# Editing a minibinder against a CobQ/CobB/MinD/ParA nucleotide binding domain protein

The surface covered on the target, a CobQ/CobB/MinD/ParA nucleotide binding domain protein, was a nonpolar patch formed by a strand and neighboring helices and loops, with charged residues around its rim. A helical minibinder of 91 residues lay across it. All structures and binding outcomes here were computed, not measured.

Target sequence: MLTDDKRIRIITGHYGSGKTEFAVNYTMKLSQMGRKIAIADLDIVNVYFRSREKKKEMEAAGVMVIASSIEGAGLDVPAVSAAMTMPARERSFDYIVDLGGNDVGTMVLGRLKPILDPEEVDFFMVVNTYRPDTSTPEGVIEQMEKLECASGLKVTGFINNTNLIRETNAQCLFDGDAILREVTKQTGVAVRYVSYVEELMAEEVPLGLAGELFPMKLYMRQTWM

Starting binder: SDREREKLEFVLAIVKLILQRMKDDEEGDEEAIKSVKKIIELIKEILEKGINVKDVKEVVRELEKLAEKDPVYRHMLQWLIEILEKIIAEN

Here is the predicted structure of the unmutated complex.
């Protein structure tokens, strides 16, 4: 259950991992449970959202988006700082940080680190094992170490997001599972979720995969069909 | 206090972001935009002059009026009201 995860969820991933789609899905699922949510770095949702109805769904759910548009909103330094840090201090918040390089998520992380309680943080790494850099256990570990070095955080769980988009089938999930079980064996870091776009799966997701099943909707606008 | 100022600065940040979204929406409600601008100015005055319960309650009233009229932002505005009510309860 998402509510078993730590209050502050920092979500990262390698290039092509699908981390932003996962972060949006995580946010929307949590909001449907009536949680007070802030999320850093979803401004790209405004550009990439699949439909106007899905964008309105997020807004109507009351999700407070701390986005790259913060610069365009005429906020001064105290307001920018408060936007980034108050959700971490206030226990009534669930706080999701979509961490992807030099963006709002990175800026938020920099402000959070002095006040973070490690007991309140999950750092999730989203993995697509069909990407070249993460197609072996050694590749996944190398990417994990890069993300840990850059962030100063330790990965607490993997997201198996291995897919071929419209061609995704049960074998894709098994392929990712095989690689990530070996990574777990070597690192001690478990697979937390197995994510898949529910509307693109023609059959039921197989049993026996490491991690909790995480059915997704497509929120992000993609050029693929 | 510093904590109370942080809460007000957070509310200010989110209301300014709501204003930006309303301005970007082709179907934007000019009356709602005016209400949001009023709320922004009220919060700025509190931050400049110092926090007092009466002024924070006025911000809450204006947020409540807006939440009743705006189904898109209603839940977000209700969460902001909750944050401000913590300031009121502490004073």
């Amino acid at each position: 259950m998402l509510t078993d995860d730590k209050r502050i969820r920092i979500i990262t991933g390698h290039y092509g991992s699908g981390k932003t789609e996962f972060a949006v899905n995580y946010t929307m699922k949590l909001s449907q449970m009536g949680r007070k949510i802030a999320i850093a770095d979803l401004d790209i949702v405004n550009v990439y959202f699949r439909s106007r109805e899905k964008k309105k769904e997020m807004e109507a759910a009351g999700v407070m988006v701390i986005a790259s548009s913060i610069e365009g909103a005429g906020l001064d330094v105290p307001a920018v700082s408060a936007a980034m840090t108050m959700p971490a201090r206030e226990r009534s918040f669930d706080y999701i940080v979509d961490l992807g390089g030099n963006d709002v998520g990175t800026m938020v992380l920099g402000r959070l680190k002095p006040i973070l309680d490690p007991e309140e943080v999950d750092f999730f790494m989203v993995v697509n094992t069909y990407r070249p850099d993460t197609s072996t256990p050694e590749g996944v570990i190398e990417q994990m170490e890069k993300l840990e070095c850059a962030s100063g955080l330790k990965v607490t769980g993997f997201i198996n997001n291995t897919n071929l988009i419209r061609e995704t089938n049960a074998q894709c999930l098994f392929d990712g599972d095989a690689i990530l079980r070996e990574v777990t064996k070597q690192t001690g870091v478990a697979v937390r979720y197995v994510s898949y776009v529910e509307e693109l799966m023609a059959e039921e997701v197989p049993l026996g995969l490491a991690g909790e099943l995480f059915p997704m909707k497509l929120y992000m606008r993609q050029t693929w069909m | 206090s510093d904590r109370e100022r942080e809460k007000l600065e957070f509310v200010l940040a989110i209301v300014k972001l709501i204003l930006q979204r309303m301005k970007d929406d082709e179907e934007g409600d000019e009356e709602a935009i005016k209400s949001v601008k009023k709320i922004i100015e009220l919060i700025k005055e509190i931050l400049e002059k110092g926090i007092n319960v009466k002024d924070v309650k006025e911000v809450v009233r204006e947020l409540e009026k807006l939440a009743e009229k705006d189904p898109v932002y209603r839940h977000m505005l209700q969460w902001l009201i909750e944050i401000l009510e913590k300031i009121i309860a502490e004073n």

The binder met the target mainly through helices 1 and 4. On helix 1, F10 nestled among target M64, A82, A83, M86, P87 and F93. Binder I14, M76 and W79 also gathered around target M64, while binder E6, R21, D25, E82 and K86 formed salt bridges at the rim.

Each variant was made from, and compared with, the best design up to that point, called the parent sequence.

## 1. K86I

The takeaway for K86I was that predicted binding held steady. On binder helix 4, lysine had formed a salt bridge with target E90 and a hydrogen bond with S92, but also sat near the target's like-charged K36. Isoleucine only grazed E90. Lost attraction and relieved repulsion may have balanced out, and the edit was not kept.

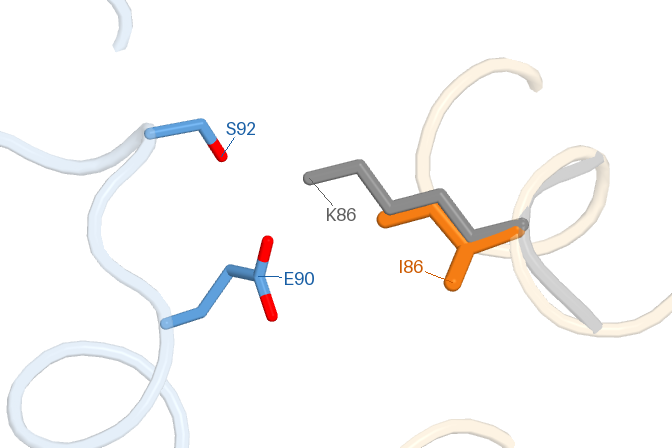
K86I near target E90 and S92, with the old side chain gray, the new one orange and target residues blue. Only one of the repeated predictions is pictured each time, with dashes for its possible hydrogen bonds; the text follows the consensus of the predictions, so the two can differ.

## 2. L80I

Once the binder took on L80I, its modelled engagement with the target was impaired. Either side chain at this helix 4 position only brushed target M64. Elsewhere, binder W79 gained contact with target I37 and F93, while binder E6 lost its packing against target A82 and M86, and binder E9 against target P78. Branching nearer the backbone may have shifted the helices. Leucine stayed.

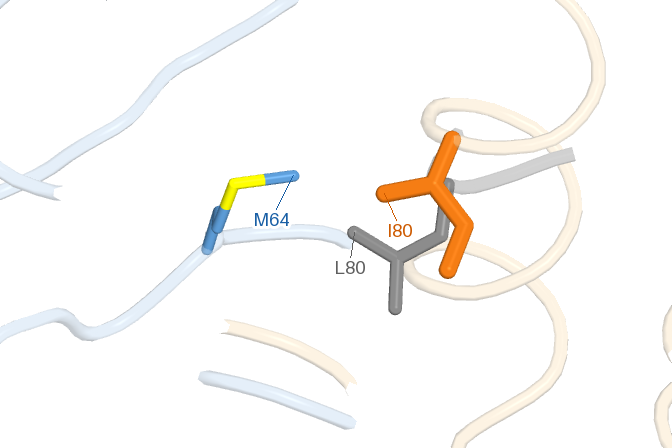
L80I shown with target M64.

## 3. A13I

A13I, compared with the parent sequence, was predicted to reduce affinity. On helix 1, isoleucine kept alanine's contacts with target L75 and A79 and reached A83. Binder F10, L17 and Q20 gained contacts too, but binder E6 lost target A82 and binder E9 lost target P78. The added bulk may have changed how the helix sat, and the edit was dropped despite its new contacts.

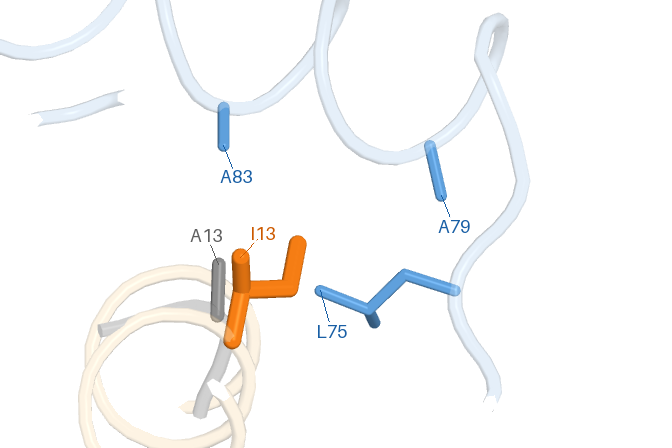
A13I with target L75, A79 and A83.

## 4. E9G and A13I

In the presence of E9G and A13I, computed binding appeared diminished. Binder E9 had rested against target P78 and A79 and hydrogen bonded to the latter's backbone, while binder A13 met target L75 and A79. The variant could not be placed reliably and was discarded. Glycine can loosen a helix, but A13I had already been unfavorable alone, so glycine's share was unclear.

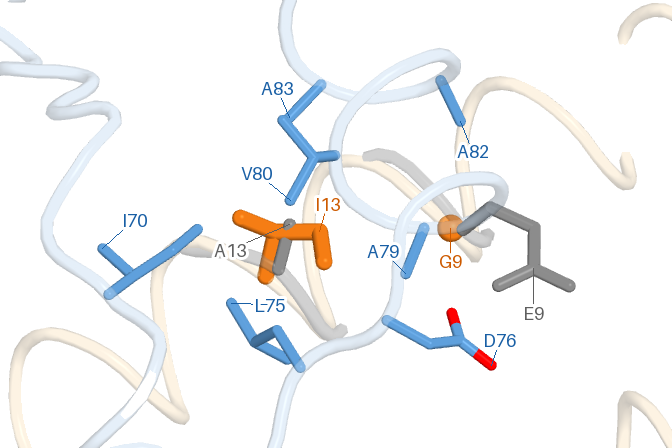
E9G and A13I with target residues including L75, D76, A79 and A83.

## 5. L80F

For L80F, the prediction was that binding deteriorated sharply. Leucine had made only glancing contact with target M64, and no dependable arrangement emerged for phenylalanine. Together with L80I, this suggested that leucine's shape mattered for the binder's own packing around helix 4. It was again retained.

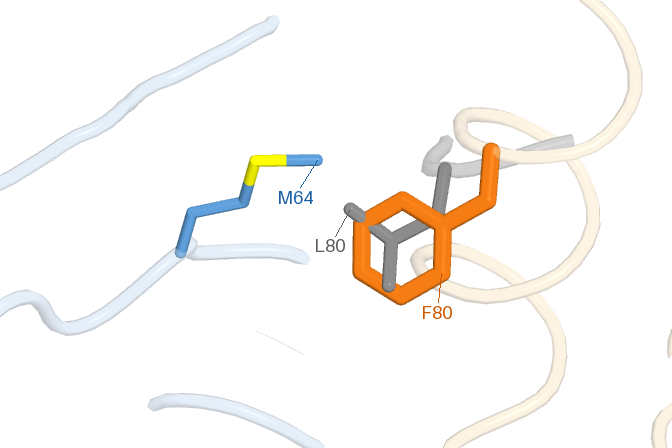
L80F shown with target M64.

## 6. W79N

With W79N, the binder's engagement was expected to be impaired. The broad tryptophan ring on helix 4 had lain against target K36 and M64. The smaller, polar asparagine may have covered them less well in this parent sequence, though the complex was too uncertain to show it. The edit was set aside.

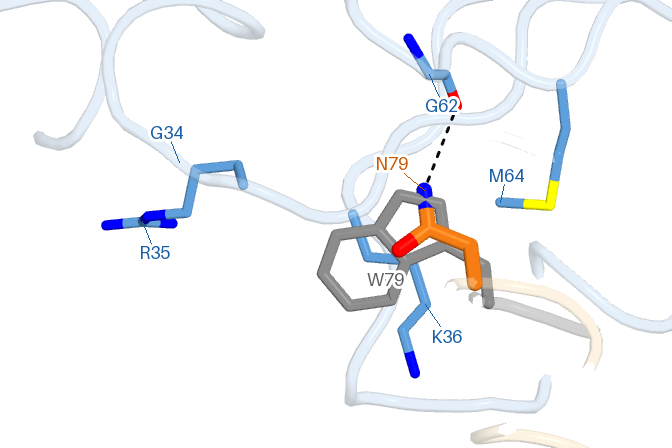
W79N with target G34, R35, K36, G62 and M64.

## 7. V72E

Relative to the parent sequence, V72E was predicted to reduce affinity greatly. Valine, in the loop before binder helix 4, had skimmed target E59 and A60. A negative charge there might have repelled E59 or disturbed the loop, but no trustworthy placement was available to test either idea. Valine stayed.

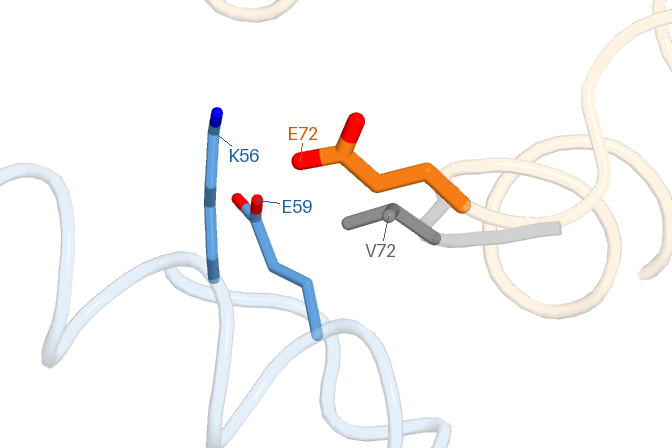
V72E with target K56 and E59.

## 8. Q20N and E82A

With Q20N and E82A present, modelled binding appeared severely diminished. Q20 on binder helix 1 had lightly touched target G72 and A73, and E82 on helix 4 had paired with target K36. Asparagine shortened the reach of the first, and alanine removed the charge of the second. The discarded variant had no reliable structure, and neither edit could be blamed individually.

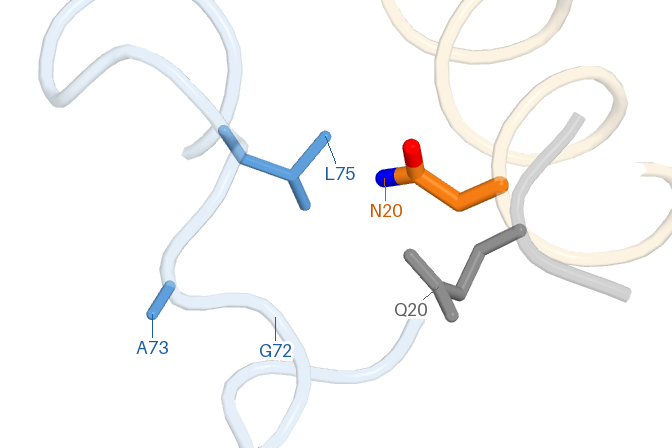
Q20N with target G72, A73 and L75.

## 9. K16A

The takeaway for K16A was that predicted binding improved. On helix 1, lysine had hydrogen bonded to the backbone of target G74 and leaned on L75, whereas alanine kept only the L75 contact. Binder E9 no longer sat near the like-charged target D76, and binder A13 lost touch with target L75.

A small, helix-favoring residue may have suited this nonpolar spot better than a flexible, charged one, even at the cost of a hydrogen bond. K16A entered the parent sequence.

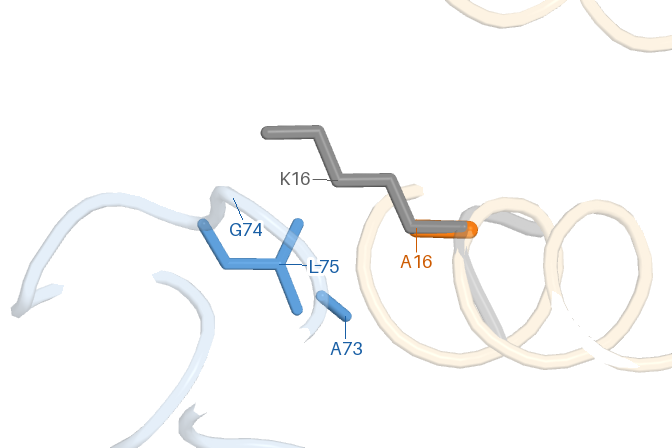
K16A with target A73, G74 and L75.

## 10. E9R and A13P

When the binder took on E9R and A13P, its computed engagement was greatly impaired. Both original residues had touched target A79, and binder E9 also met target P78. The new contacts could not be established. Proline lacks the backbone hydrogen that a helix needs, so disruption of helix 1 was plausible, although its effect was not separated from arginine's. Neither edit was kept.

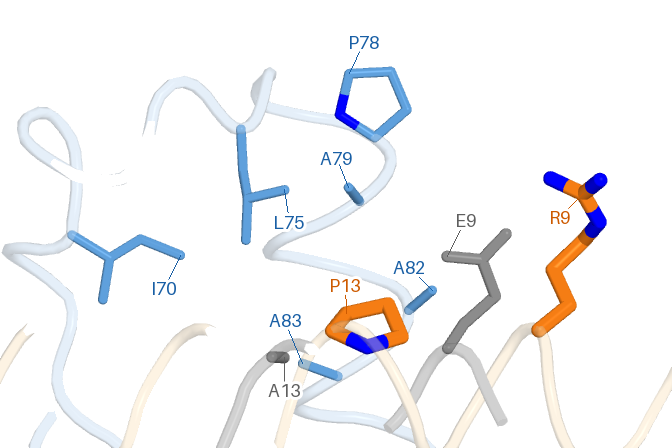
E9R and A13P with target residues including L75, P78, A79 and A83.

## 11. W79N

W79N, compared with the parent sequence now carrying K16A, was predicted to preserve affinity. Tryptophan had contacted target K36, G62 and M64. Asparagine still met M64 and hydrogen bonded to the G62 backbone, while binder M76 lost contact with target M64.

The new bond may have offset lost packing here. Given the earlier setback with W79N, tolerance seemed to depend on the surrounding sequence. Tryptophan stayed.

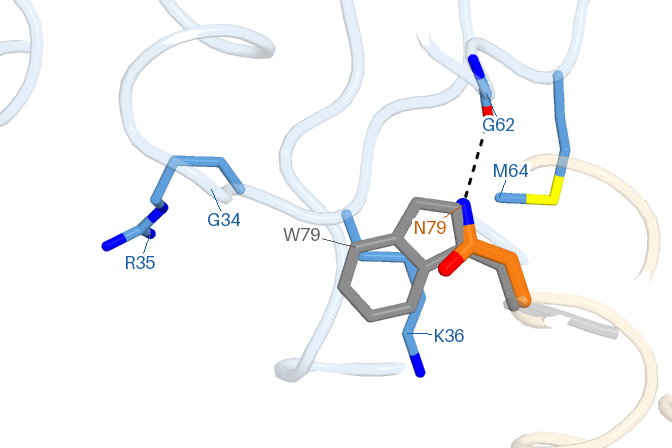
W79N with target G34, R35, K36, G62 and M64.

## 12. E9L

In the presence of E9L, predicted binding appeared unaffected. Leucine on helix 1 still lay against target P78 and A79 but could not make glutamate's hydrogen bond to the A79 backbone. Binder F10 lost target A82, and binder A13 lost target A79. The hydrogen bond seemed dispensable, but a more nonpolar side chain offered no net advantage and was not adopted.

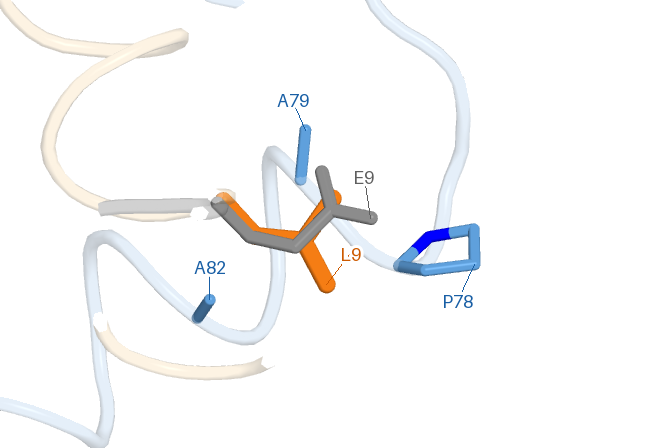
E9L with target P78, A79 and A82.

## 13. E27R

For E27R, the modelled result was that binding held steady. In the parent sequence, this binder loop glutamate rested against target R52 and formed a salt bridge with it. Arginine put like charges together instead. The contacts did not explain why this was tolerated, though a loop may adjust readily. Glutamate remained.

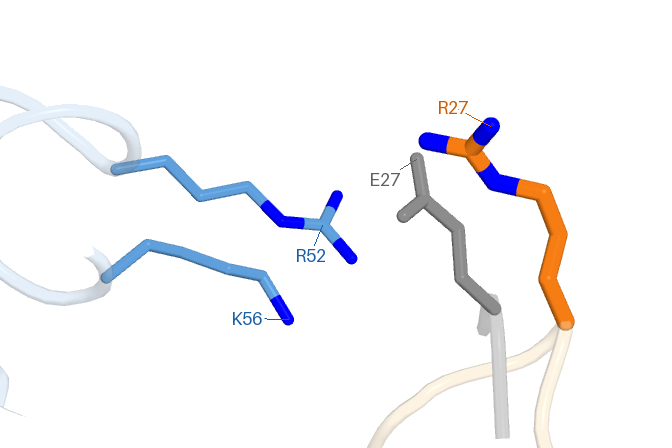
E27R with target R52 and K56.

## 14. K7R

Once the binder took on K7R, its engagement was expected to be enhanced. Both lysine and arginine at this helix 1 position formed a salt bridge with target E90. Nearby, binder R3 ceased to sit close to the like-charged target R89. That relief, or a better fit of arginine's broad charged group to the glutamate, may have helped. K7R joined K16A in the parent sequence.

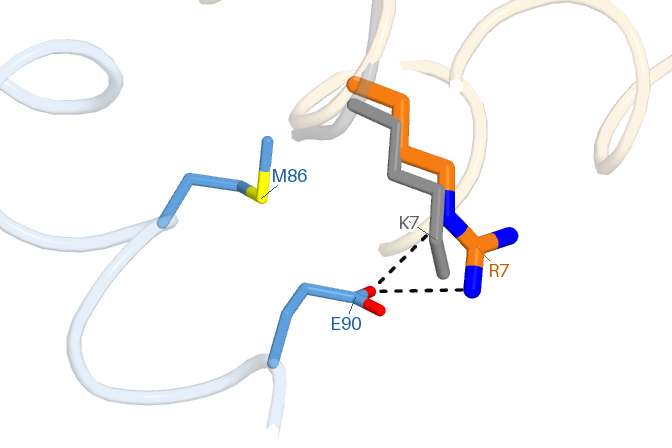
K7R with target M86 and E90.

## 15. R3E and K86Q

Against the parent sequence, R3E with K86Q was predicted to preserve affinity. Binder R3 on helix 1 and K86 on helix 4 both gave up salt bridges to target E90. The new glutamate had no lasting target contact, and glutamine only grazed E90, losing both lysine's hydrogen bond to target S92 and its closeness to target K36. Binder R7 may have been partner enough for target E90. The pair was not kept.

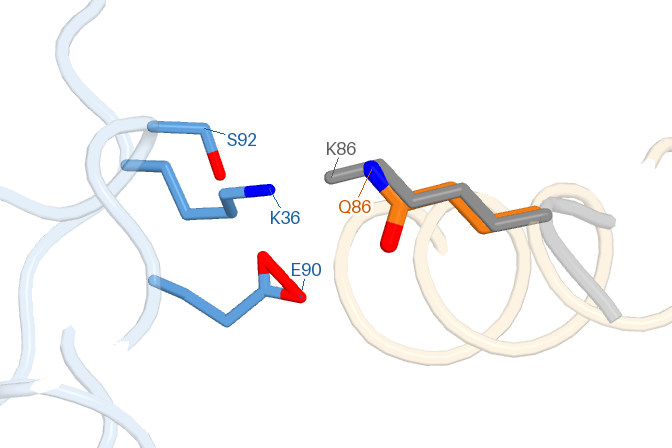
K86Q with target K36, E90 and S92.

## 16. V53A and H75K

With V53A and H75K present, computed binding appeared enhanced. Position 53, on binder helix 3, made no persistent target contact before or after. On helix 4, histidine had touched target A61 and G62, whereas lysine met only A61. Binder E9 also lost its hydrogen bond to the backbone of target A79.

These contacts did not explain the gain, and neither edit was tested alone. Both entered the parent sequence.

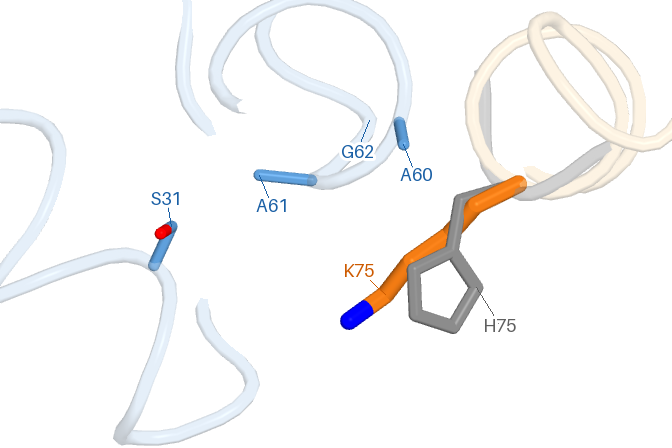
H75K with target S31, A60, A61 and G62.

## 17. E9Q

The takeaway for E9Q was that predicted binding held steady. Glutamine kept glutamate's contacts with target P78 and A79, though binder A13 lost its contacts with target A79 and A83. As with E9L, this helix 1 position seemed not to need a negative charge. The parent sequence was unchanged.

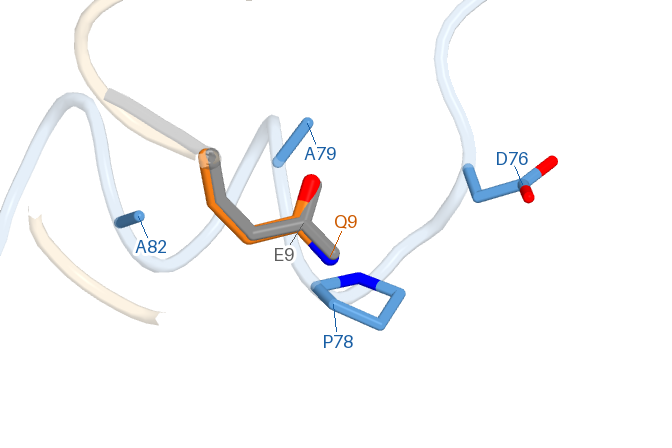
E9Q with target D76, P78, A79 and A82.

## 18. I14F

When the binder took on I14F, its modelled engagement was impaired. Isoleucine on helix 1 had touched target M64, and phenylalanine also reached target V65, I66 and A83. However, binder A13 lost target A83, and binder Q20 lost its hydrogen bonds to the side chain and backbone of target S69. The ring may have won its contacts by displacing other parts of the helix. Isoleucine stayed.

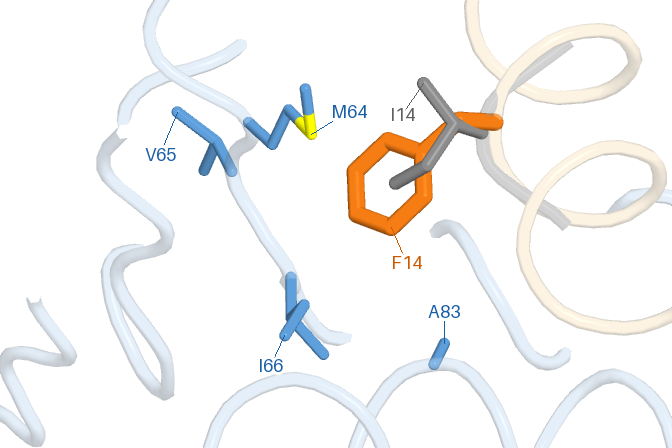
I14F with target M64, V65, I66 and A83.

## The resulting design

The best design carried K7R, K16A, V53A and H75K. It was predicted to bind far better than the starting binder, and its interface was modelled with confidence.

Final binder: SDRERERLEFVLAIVALILQRMKDDEEGDEEAIKSVKKIIELIKEILEKGINAKDVKEVVRELEKLAEKDPVYRKMLQWLIEILEKIIAEN

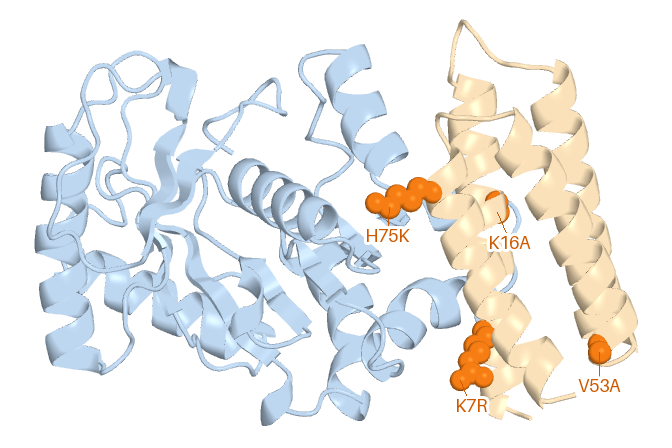
The whole final complex, with the target pale blue, the binder pale orange and side chains that differ from the start as orange spheres.

## What this target wanted from a binder

The predictions favored a closely fitted nonpolar center. Binder F10 supplied an aromatic ring, I14, M76 and W79 surrounded target M64, binder I83 met target M86 and F93, and binder L17 met target I70. Of these, only I14 and W79 were edited, so the others' roles rested on modelled contacts alone. Alanine was preferred at binder position 13, facing target A79 and A83, and at binder position 16, facing target L75.

At the rim, the favored design paired binder R7 with target E90, and likewise binder E6 with target R89, binder R21 with target E59, binder D25 with target R52 and binder E82 with target K36. Binder Q20 offered a polar partner to target S69. Binder positions 3, 9, 27 and 86 tolerated some changes of charge, while alanine at 53 and lysine at 75 were supported only as a pair.

The predictions argued against extra bulk at binder positions 13 and 14, isoleucine or phenylalanine in place of L80, and glutamate at 72. They also disfavored Q20N with E82A and the combinations that put glycine or proline into helix 1. On this surface, side chains that left their neighbors well seated seemed more valuable than those that simply reached more of the target.